Scientist: The target is SPRY domain-containing protein 7, from Pancrustacea: MSTVSVFCCLRGCLDGFKFNSTVPHIPRENPIQLDTAFMGYEVVIVKGGQRVCGAGAALGNAPLVQSKSYFEVKVQQGGSWSIGLATRQTDLSLTKGGMDEFSWCLCSDHIIRHNKQELYKINISNGASGEIAGIQEGDVVGVSFDHIQLKFYVNGTEIDFGVTNVKGTVYPALYVDDGAILDIILDNFNYSPPSGFEKIMLEQSLL

The starting antibody Fv, numbered sequentially along each chain, is: VH: EVKLVESGGDLVKPGGSLKLSCAASGFTFRRYFMSWVRQTPDKRLEWVATIFPVEDLTYYPDSVKGRFTISRDNAKNTLYLQIDSLKSEDTAIYFCARGRFGKGLDYWGQGTSVTVSS VL: DIVMTQSPATLSVTPGDRVSLSCRASQTVHKVVHWYQQKSHESPRLLIKFASESASGIPSRFSGSGSGSDFTLSINSVEPEDVGVYYCQNDRRGIFTFGGGTKLEIK

A model of the two together, with the target as the first chain:
């Protein structure tokens, strides 16, 4: 008897599901969540599609197609992690995001990466000056995308850098290793989104 | 230094029960999945249980499901295996081991011996 | 269920020989295969992880290769201390399957 307390279909979710490459219409009653069809071989998704652990990457099940999208990720447990956006061509076995041309991620070492390039290193203070004091367990990373810039937030505070030239159809992308546990937050946010930004919506829900 | 020390192995009769313990030190215990692997007298290695570091998610092979219960106490850095309804085929050396996904079982204890005999 | 099949069951060699130990999975396991060495009266020791990555402290004469369903552990020049049993293992999200082992003997 399997003891899998599964909020996803772990026993039936083998990597072969990716050959059903058409993304079916996502009904309004199905929540936007992490997609068990687009997760690495050693990735585990639990809590009804909200929590990821293991080693590798998981994508959200809805692309960021609206003009201004926002979501959050809570660092539930430390380790090695990356948070950002990726196309479905990203290598889901990678444990660090921004290491291929298909992903743009803030990493747990506080560097924003794309295609193996370090785009920006977050200024970490000792917390004395009001600068970001490093990203710790319990912190919430915000992500905003308006098709011009990808921006990151730590506990509601904007990181003063925007990633430009994000290309392709992008999805929320979470990468984990070394015991990291991340919770994706796709509604009921901990912090107010930037002005004009809203939660990720299904294409059919947009006016 | 990483250490894993098993205890609780014994000579028991069929149908009995036993609880094995594994004391862990030298690493952040709550960040690793932990497994029990047994070695039968013919030297085969057989995985018998895994417990994840979060939500205490557990897995078992069909051969032991319903009889074996893995658990952990992160405050005491201790892993457990409750073995019920013991059978002669459960005779083995039981190892605890720590792992990270995709990286194998990188530290093993010395094992504790369980013998099921009338 | 994945079955890991190792061959040969026993391999008798002379020191200095190059040897290869085979491990076959019953279905694709990508590169998530690990190799362990167990010497007499010892616990298993991780040699190779993720098909080809050496574990810490492992002599360079040990190497691994393969992907999909066919995997090989190679010992470039066998030493007397390499006597023992070698196990391959698939890891699927904390669910493990071991091969039956290959016993390496010096003769």
């Amino acid at each position: 008897m399997s003891t899998v307390s599964v909020f996803c279909c772990l026993r039936g979710c083998l990597d072969g599901f990716k050959f059903n490459s058409t993304v079916p219409h996502i009904p309004r009653e199905n929540p936007i969540q992490l997609d068990t069809a687009f997760m690495g071989y050693e990735v585990v998704i639990v809590k009804g599609g909200q929590r990821v652990c293991g080693a590798g990457a998981a994508l959200g099940n809805a692309p960021l197609v609206q003009s201004k999208s926002y979501f959050e990720v809570k660092v539930q447990q430390g380790g090695s992690w990356s948070i950002g956006l990726a196309t479905r061509q990203t290598d889901l076995s990678l444990t660090k995001g921004g290491m291929d041309e298909f992903s743009w991620c803030l990493c747990s070492d506080h560097i924003i990466r794309h295609n193996k390039q370090e785009l920006y290193k977050i200024n970490i203070s000792n917390g004395a000056s009001g600068e970001i004091a490093g990203i710790q367990e319990g912190d919430v990373v915000g992500v905003s995308f308006d098709h011009i810039q990808l921006k990151f937030y730590v506990n509601g505070t904007e990181i003063d850098f925007g990633v430009t030239n994000v290309k392709g159809t992008v999805y929320p992308a979470l990468y984990v290793d070394d015991g990291a546990i991340l919770d994706i937050i796709l509604d009921n946010f901990n912090y107010s989104p930037p002005s004009g930004f809203e939660k990720i919506m299904l294409e059919q829900s947009l006016l | 230094e990483v250490k894993l020390v098993e205890s609780g192995g014994d000579l028991v009769k069929p149908g009995g029960s036993l609880k094995l313990s594994c004391a862990a030190s030298g690493f952040t215990f709550r960040r690793y999945f932990m497994s029990w692997v047994r070695q039968t007298p013919d030297k085969r290695l057989e995985w018998v249980a895994t417990i994840f570091p979060v939500e205490d998610l557990t897995y078992y092979p069909d051969s032991v499901k319903g009889r074996f219960t893995i658990s952990r106490d992160n405050a005491k850095n201790t892993l457990y295996l409750q073995i019920d309804s013991l059978k002669s085929e459960d005779t083995a050396i039981y190892f605890c081991a720590r792992g990270r996904f995709g990286k194998g079982l990188d530290y093993w204890g010395q094992g504790t011996s369980v013998t099921v005999s009338s | 269920d994945i079955v890991m099949t190792q061959s040969p069951a026993t391999l008798s060699v002379t020191p200095g020989d190059r040897v290869s130990l085979s491990c076959r999975a019953s279905q694709t396991v990508h590169k998530v295969v690990h190799w362990y060495q167990q010497k007499s009266h010892e616990s298993p020791r991780l040699l190779i992880k993720f098909a080809s990555e050496s574990a810490s402290g492992i002599p360079s004469r040990f190497s691994g290769s393969g992907s999909g369903s066919d995997f090989t552990l190679s010992i470039n020049s066998v030493e007397p201390e390499d006597v023992g049993v070698y196990y391959c293992q698939n890891d699927r999200r904390g669910i493990f399957t071991f091969g039956g082992g290959t016993k390496l003997e010096i003769k």

Colleague: All structures and binding outcomes here are computed, not measured.

Scientist: Is the candidate with heavy F52L and light V32L predicted to bind worse than the starting design?

Colleague: No, far better, and it becomes the baseline. In CDR-L1, the longer leucine rests against target E42, where valine met Y41. In CDR-H2, leucine only grazes target V44, which phenylalanine pressed against. New hydrogen bonds link the heavy G102 backbone to target E42 and light H30 to target Y41. A better fit around those two target residues may explain the gain, but neither change can take sole credit.

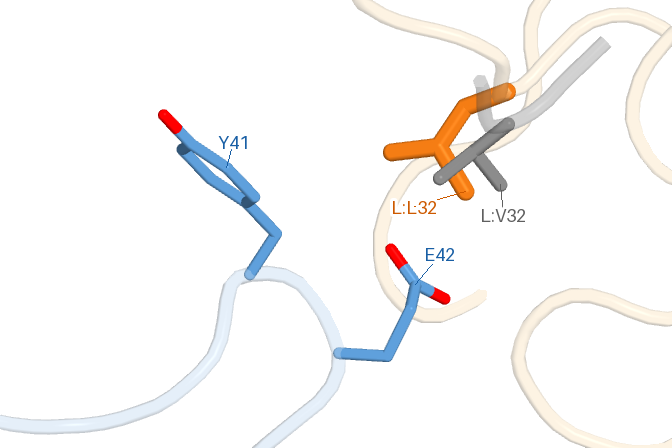
Light V32L beside target Y41 and E42, with the old side chain gray, the new one orange and target residues blue. Throughout, dashed lines are the polar contacts of just the one model drawn; some don't hold up in repeat predictions, and the text doesn't count them.

Scientist: How does heavy R30L alter the modelled interaction?

Colleague: It is greatly diminished. This CDR-H1 arginine hydrogen-bonds to target Q77 and forms a salt bridge with E137. Leucine can do neither, and the candidate has no reliable pose. The site probably needs a polar side chain.

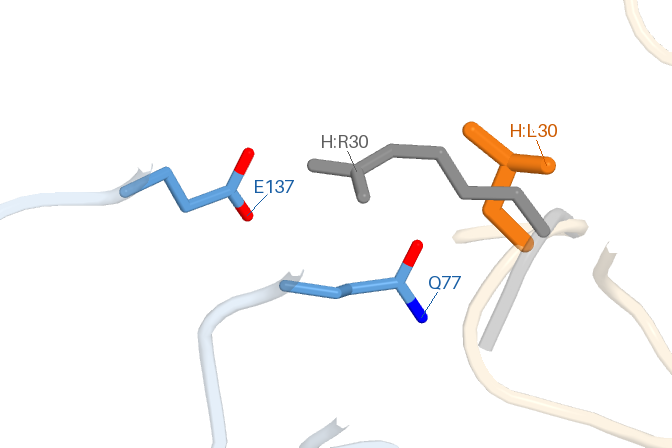
Heavy R30L laid onto the earlier pose, with target Q77 and E137.

Scientist: Do heavy L57V and light H30R bring stronger predicted binding?

Colleague: Yes, and both are carried forward. Heavy position 57 in CDR-H2 only brushes the target, before and after. Light R30 keeps histidine's packing against target Y41 without its hydrogen bond, and light L32 now reaches Y41 too. However, heavy E55 loses its salt bridge to target R51, so the contacts don't clearly explain the gain.

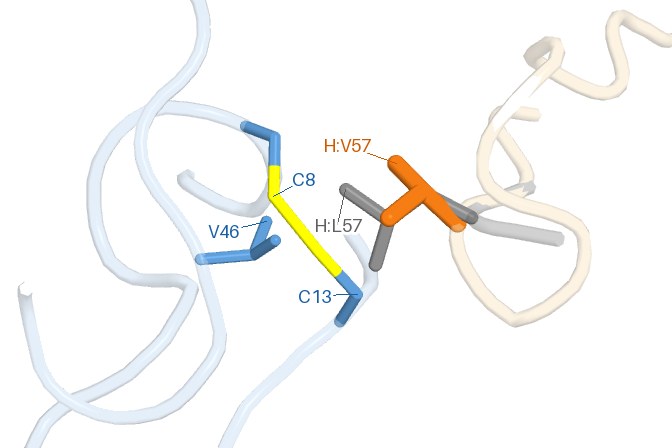
Heavy L57V with target C8, C13 and V46, the old binder laid onto the new pose.

Scientist: Is heavy P53Y worse in the predictions?

Colleague: No, it's better, and it joins the baseline. The CDR-H2 proline hardly reached the target. Tyrosine lies against target C53, G179 and I181 and hydrogen-bonds to the G54 backbone, so its ring seems to fill an unused patch while anchoring it with a polar bond. Heavy E55 also regains its bridge to target R51, and heavy R31 bonds to the target G78 backbone.

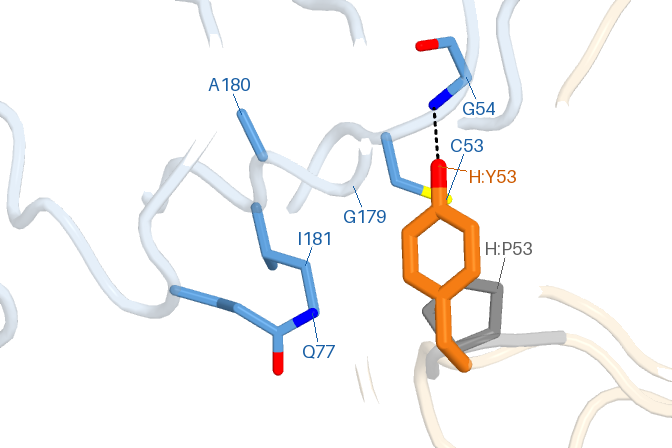
Heavy P53Y among target C53, G54, G179 and I181.

Scientist: What do light L32I and light R92M do to the computed interaction?

Colleague: They weaken it greatly. Isoleucine, branched closer to its backbone, keeps contact with target E42 but loses Y41. In CDR-L3, methionine still lies against target Y41, but gives up arginine's hydrogen bond to that residue's backbone and its salt bridge with E42. Either change could be responsible.

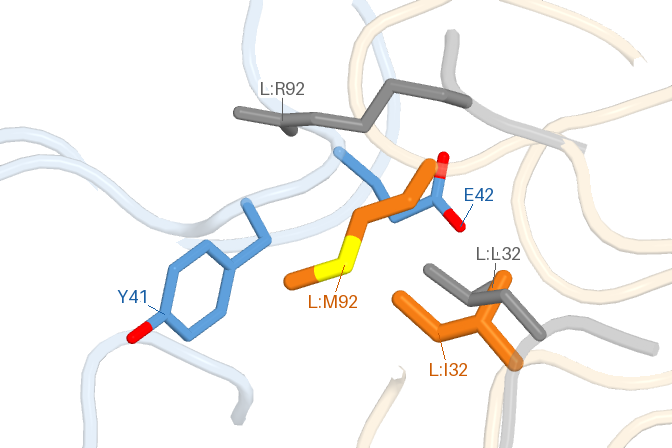
Light R92M and L32I beside target Y41 and E42.

Scientist: Does light L32N strengthen predicted binding?

Colleague: No, it about matches the baseline, which keeps leucine. Asparagine still packs against target Y41, and its amide hydrogen-bonds to E42, while light R92 loses its salt bridge there. The exchanges may cancel, and this position apparently needn't be hydrophobic.

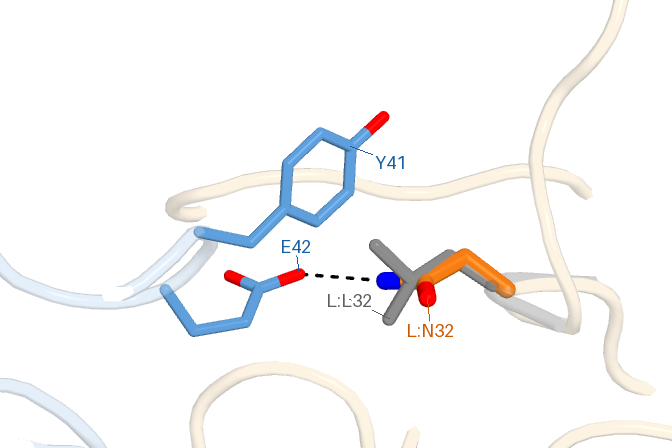
Light L32N beside target Y41 and E42.

Scientist: Is the candidate with heavy E55Q and light R93W expected to bind worse?

Colleague: Yes, far worse, and its pose is uncertain. Glutamine removes the CDR-H2 charge that pairs with target K47 and R51. Tryptophan puts a bulky ring in CDR-L3, where arginine lies along target E42 and bonds to the V43 backbone. Lost attraction and crowding are both plausible causes.

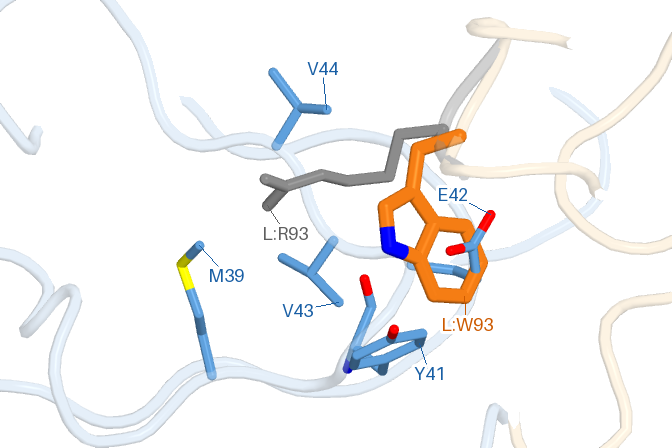
Light R93W laid onto the earlier pose, with target Y41, E42, V43 and V44.

Scientist: How do heavy R31E and heavy F101Y affect the modelled interaction?

Colleague: It is much diminished. The CDR-H1 arginine hydrogen-bonds to the target G78 backbone. Glutamate loses that bond and brings negative charge near target D178, which may repel it. In CDR-H3, tyrosine keeps phenylalanine's contacts with target V44 and G54 but loses E42. The two effects can't be separated.

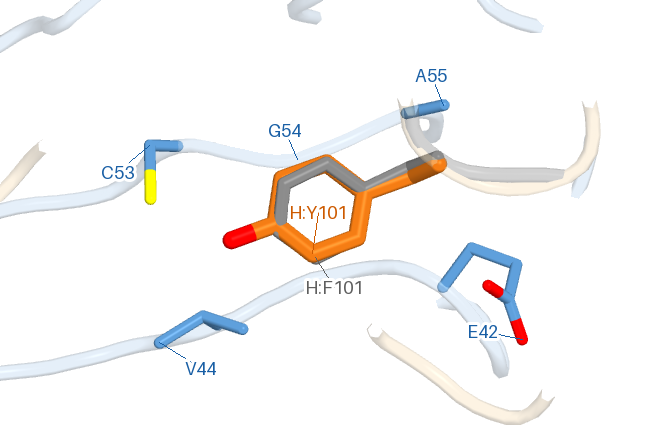
Heavy F101Y near target E42, V44 and G54.

Scientist: Does heavy R30Q give stronger binding in the predictions?

Colleague: No, about the same, so arginine stays. Glutamine keeps the hydrogen bond from its own backbone to target Q77, but loses the side-chain bond and the E137 salt bridge. That bridge therefore looks dispensable. Given leucine's result, polarity seems to matter more here than charge.

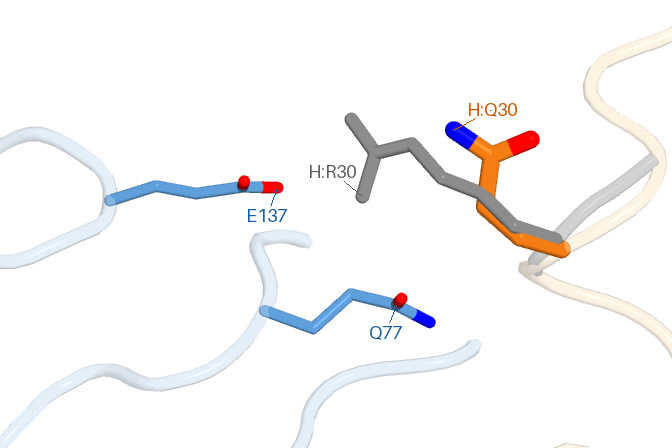
Heavy R30Q with target Q77 and E137.

Scientist: Are heavy Y53H and heavy E55W together predicted to be worse?

Colleague: Yes, far worse. Histidine still covers target C53, G179 and I181, but lacks tyrosine's bond to the G54 backbone. Tryptophan finds no stable contact, giving up glutamate's packing on target V46 and its salt bridges with K47 and R51. These rings apparently can't replace the lost polar links.

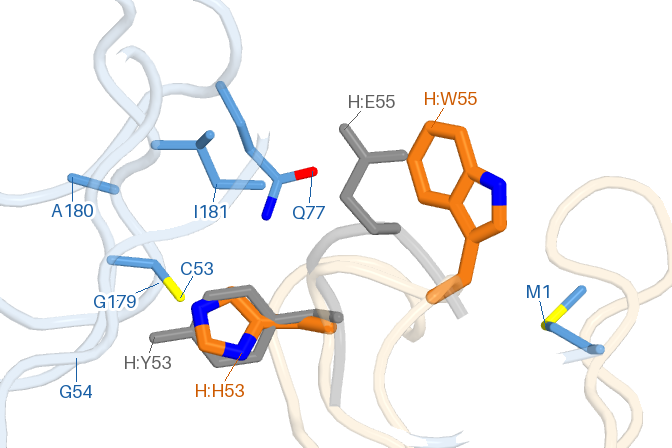
Heavy Y53H and E55W, with target C53, G54, G179 and I181.

Scientist: What happens to the computed interaction with light R30G and light R93S?

Colleague: It is diminished. Glycine has no side chain to lay against target Y41. Serine hydrogen-bonds to target E42, but loses arginine's packing there and its bond to the V43 backbone. Light R92 also lets go of both Y41 and E42, so shortening these side chains may loosen the whole patch.

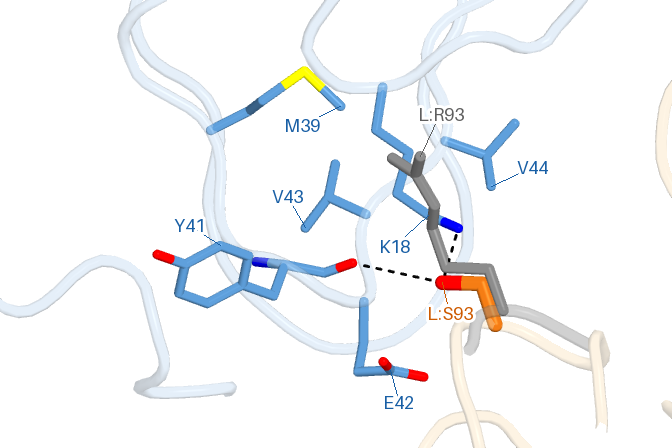
Light R93S near target Y41, E42 and V43.

Scientist: Do heavy Y53R and light R30Y improve predicted binding?

Colleague: No, it weakens greatly, and no dependable pose emerges. Arginine puts a flexible, charged chain where the tyrosine ring covers the largely nonpolar patch at target C53 and I181. The light-chain tyrosine may fit poorly beside target Y41. Without a pose, both explanations are tentative.

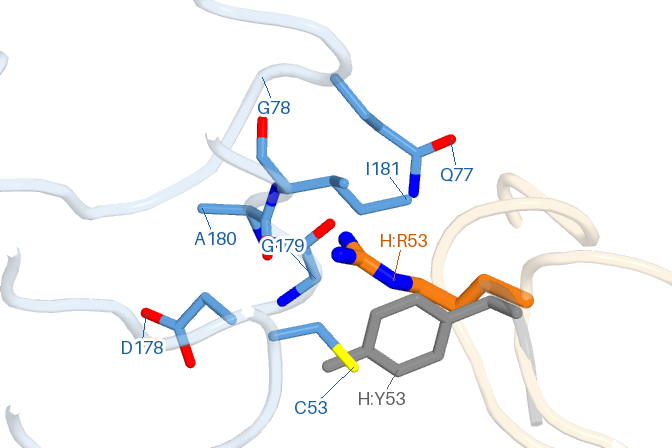
Heavy Y53R laid onto the earlier pose, with target C53, G179 and I181.

Scientist: Is the candidate with heavy E55G and light R93K expected to be worse?

Colleague: Yes, by a wide margin. Lysine preserves arginine's contacts with target E42 and V43 and adds a bond to the Y41 backbone. Glycine loses the bridges to target K47 and R51, and nearby heavy Y53 loses its bond to the target G54 backbone. That points toward the missing glutamate, though the pairing leaves it unproven.

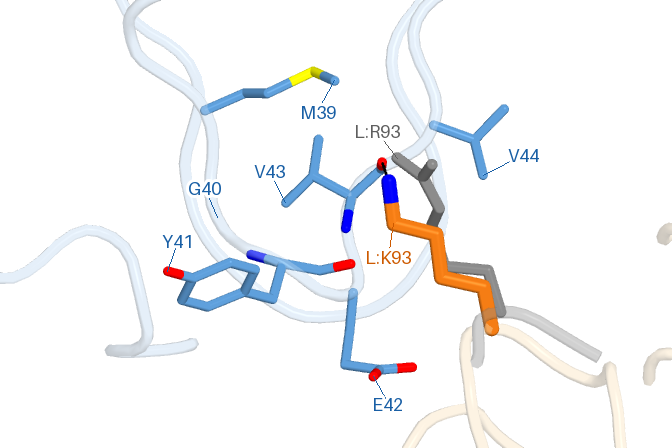
Light R93K along target Y41, E42 and V43.

Scientist: How do heavy L52F and light R92Q alter the modelled interaction?

Colleague: They weaken it. The restored phenylalanine packs against target V44, as leucine does in this baseline. Glutamine, shorter and neutral, loses arginine's hold on target Y41 and its bridge to E42. The visible losses are at light position 92, but phenylalanine may contribute.

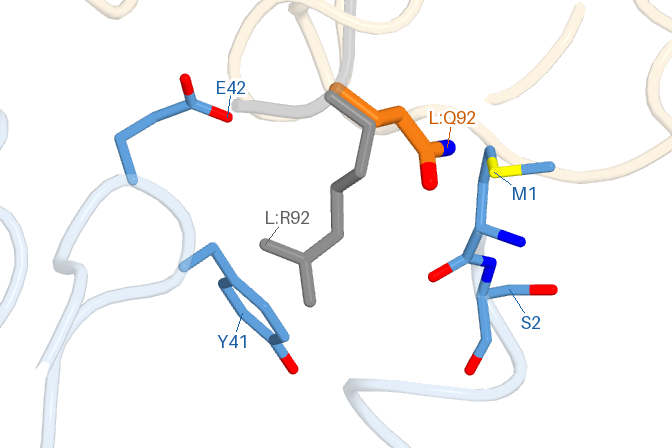
Light R92Q near target Y41 and E42.

Scientist: Do heavy V57I and heavy Y59E yield stronger predicted binding?

Colleague: No, it is comparable, and the baseline stands. Isoleucine skims target V46 just as valine does, while glutamate drops tyrosine's faint contact with V44. Heavy L52 also slips off target V44. Positions 57 and 59 sit at the interface's edge, which probably explains the tolerance.

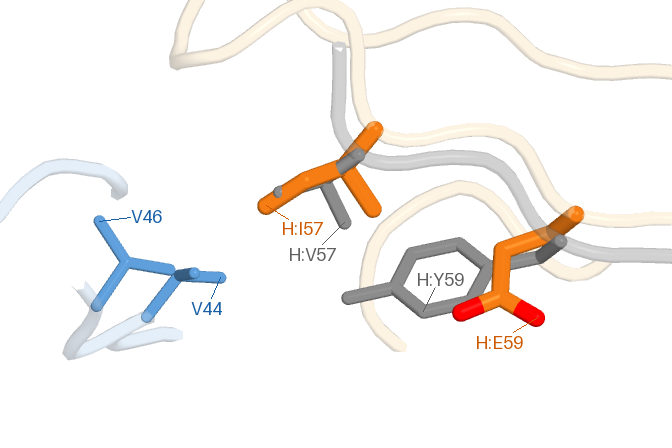
Heavy Y59E and V57I with target V44 and V46.

Scientist: Are heavy F101Y and light R30H worse in the predictions?

Colleague: Yes, far worse. Histidine still packs against target Y41, and tyrosine again keeps V44 and G54 while losing E42. Such small contact differences don't fully explain the drop. Both candidates with this tyrosine fare badly, suggesting its hydroxyl is unwelcome, but each has a second change.

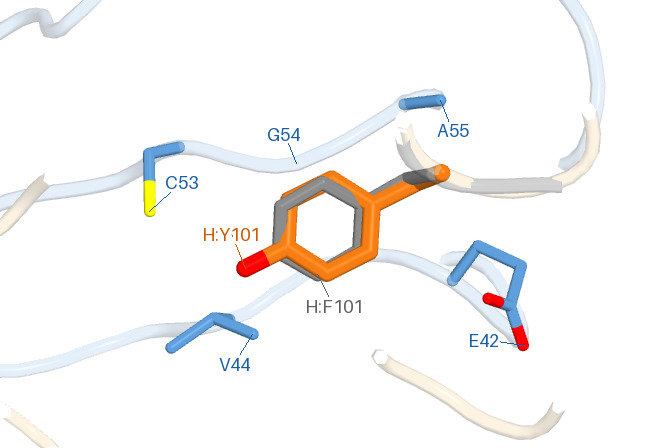
Heavy F101Y with target E42, V44 and G54.

Scientist: What do heavy Y53H and heavy F101M do to the computed interaction?

Colleague: They diminish it. Histidine again keeps the packing but misses the target G54 backbone bond. Methionine touches only target G54, losing phenylalanine's contacts with E42 and V44. A flexible chain seems to cover this surface less well than a flat ring, though either change may be costly.

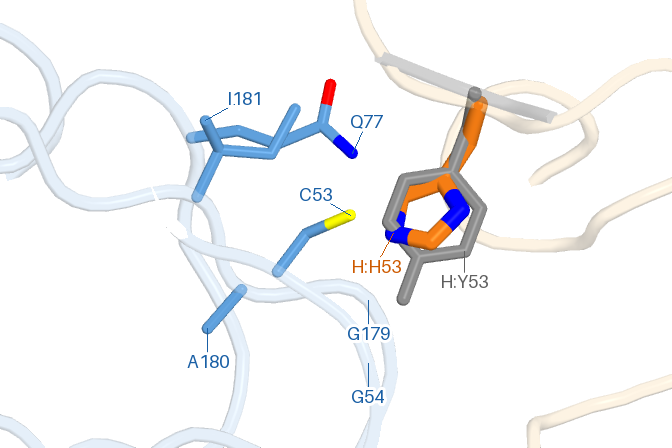
Heavy Y53H among target C53, G54, G179 and I181.

Scientist: Which design is best overall?

Colleague: The one with heavy F52L, P53Y and L57V plus light H30R and V32L. It is predicted to bind far better than the start, with a confidently modelled interface: VH: EVKLVESGGDLVKPGGSLKLSCAASGFTFRRYFMSWVRQTPDKRLEWVATILYVEDVTYYPDSVKGRFTISRDNAKNTLYLQIDSLKSEDTAIYFCARGRFGKGLDYWGQGTSVTVSS VL: DIVMTQSPATLSVTPGDRVSLSCRASQTVRKLVHWYQQKSHESPRLLIKFASESASGIPSRFSGSGSGSDFTLSINSVEPEDVGVYYCQNDRRGIFTFGGGTKLEIK

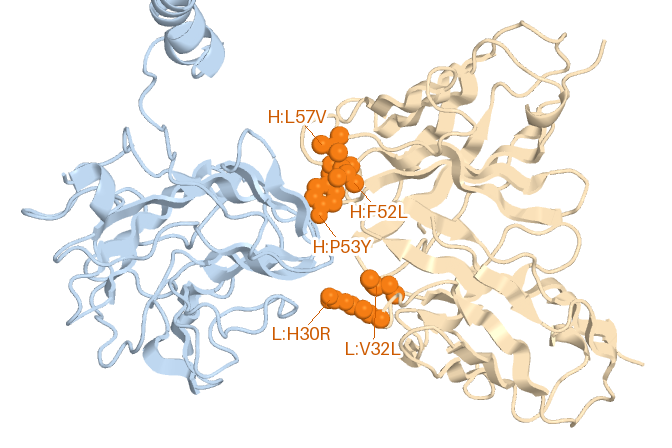
The final complex, with the target pale blue, the binder pale orange and side chains that differ from the start as orange spheres.

Scientist: What does this target want from a binder?

Colleague: On the heavy chain, the predictions favor tyrosine at 53, covering target C53, G179 and I181 and bonding to the G54 backbone. They favor an acid at 55 facing target K47 and R51, phenylalanine at 101 over V44, arginine at 31 beside G78, and arginine or glutamine at 30 near Q77. Heavy R100 and K103 pair with the target's D177 and D178 patch, though neither is varied. Heavy 57 and 59 look tolerant.

On the light chain, they favor long, basic side chains at 30, 92 and 93 around target Y41 to V43, with leucine or asparagine at 32.

They disfavor leucine at heavy 30 most directly. From paired changes, and so less certainly, they argue against removing the charge at heavy 55, reversing it at heavy 31, replacing the rings at heavy 53 or 101, and shortening the light-chain arginines.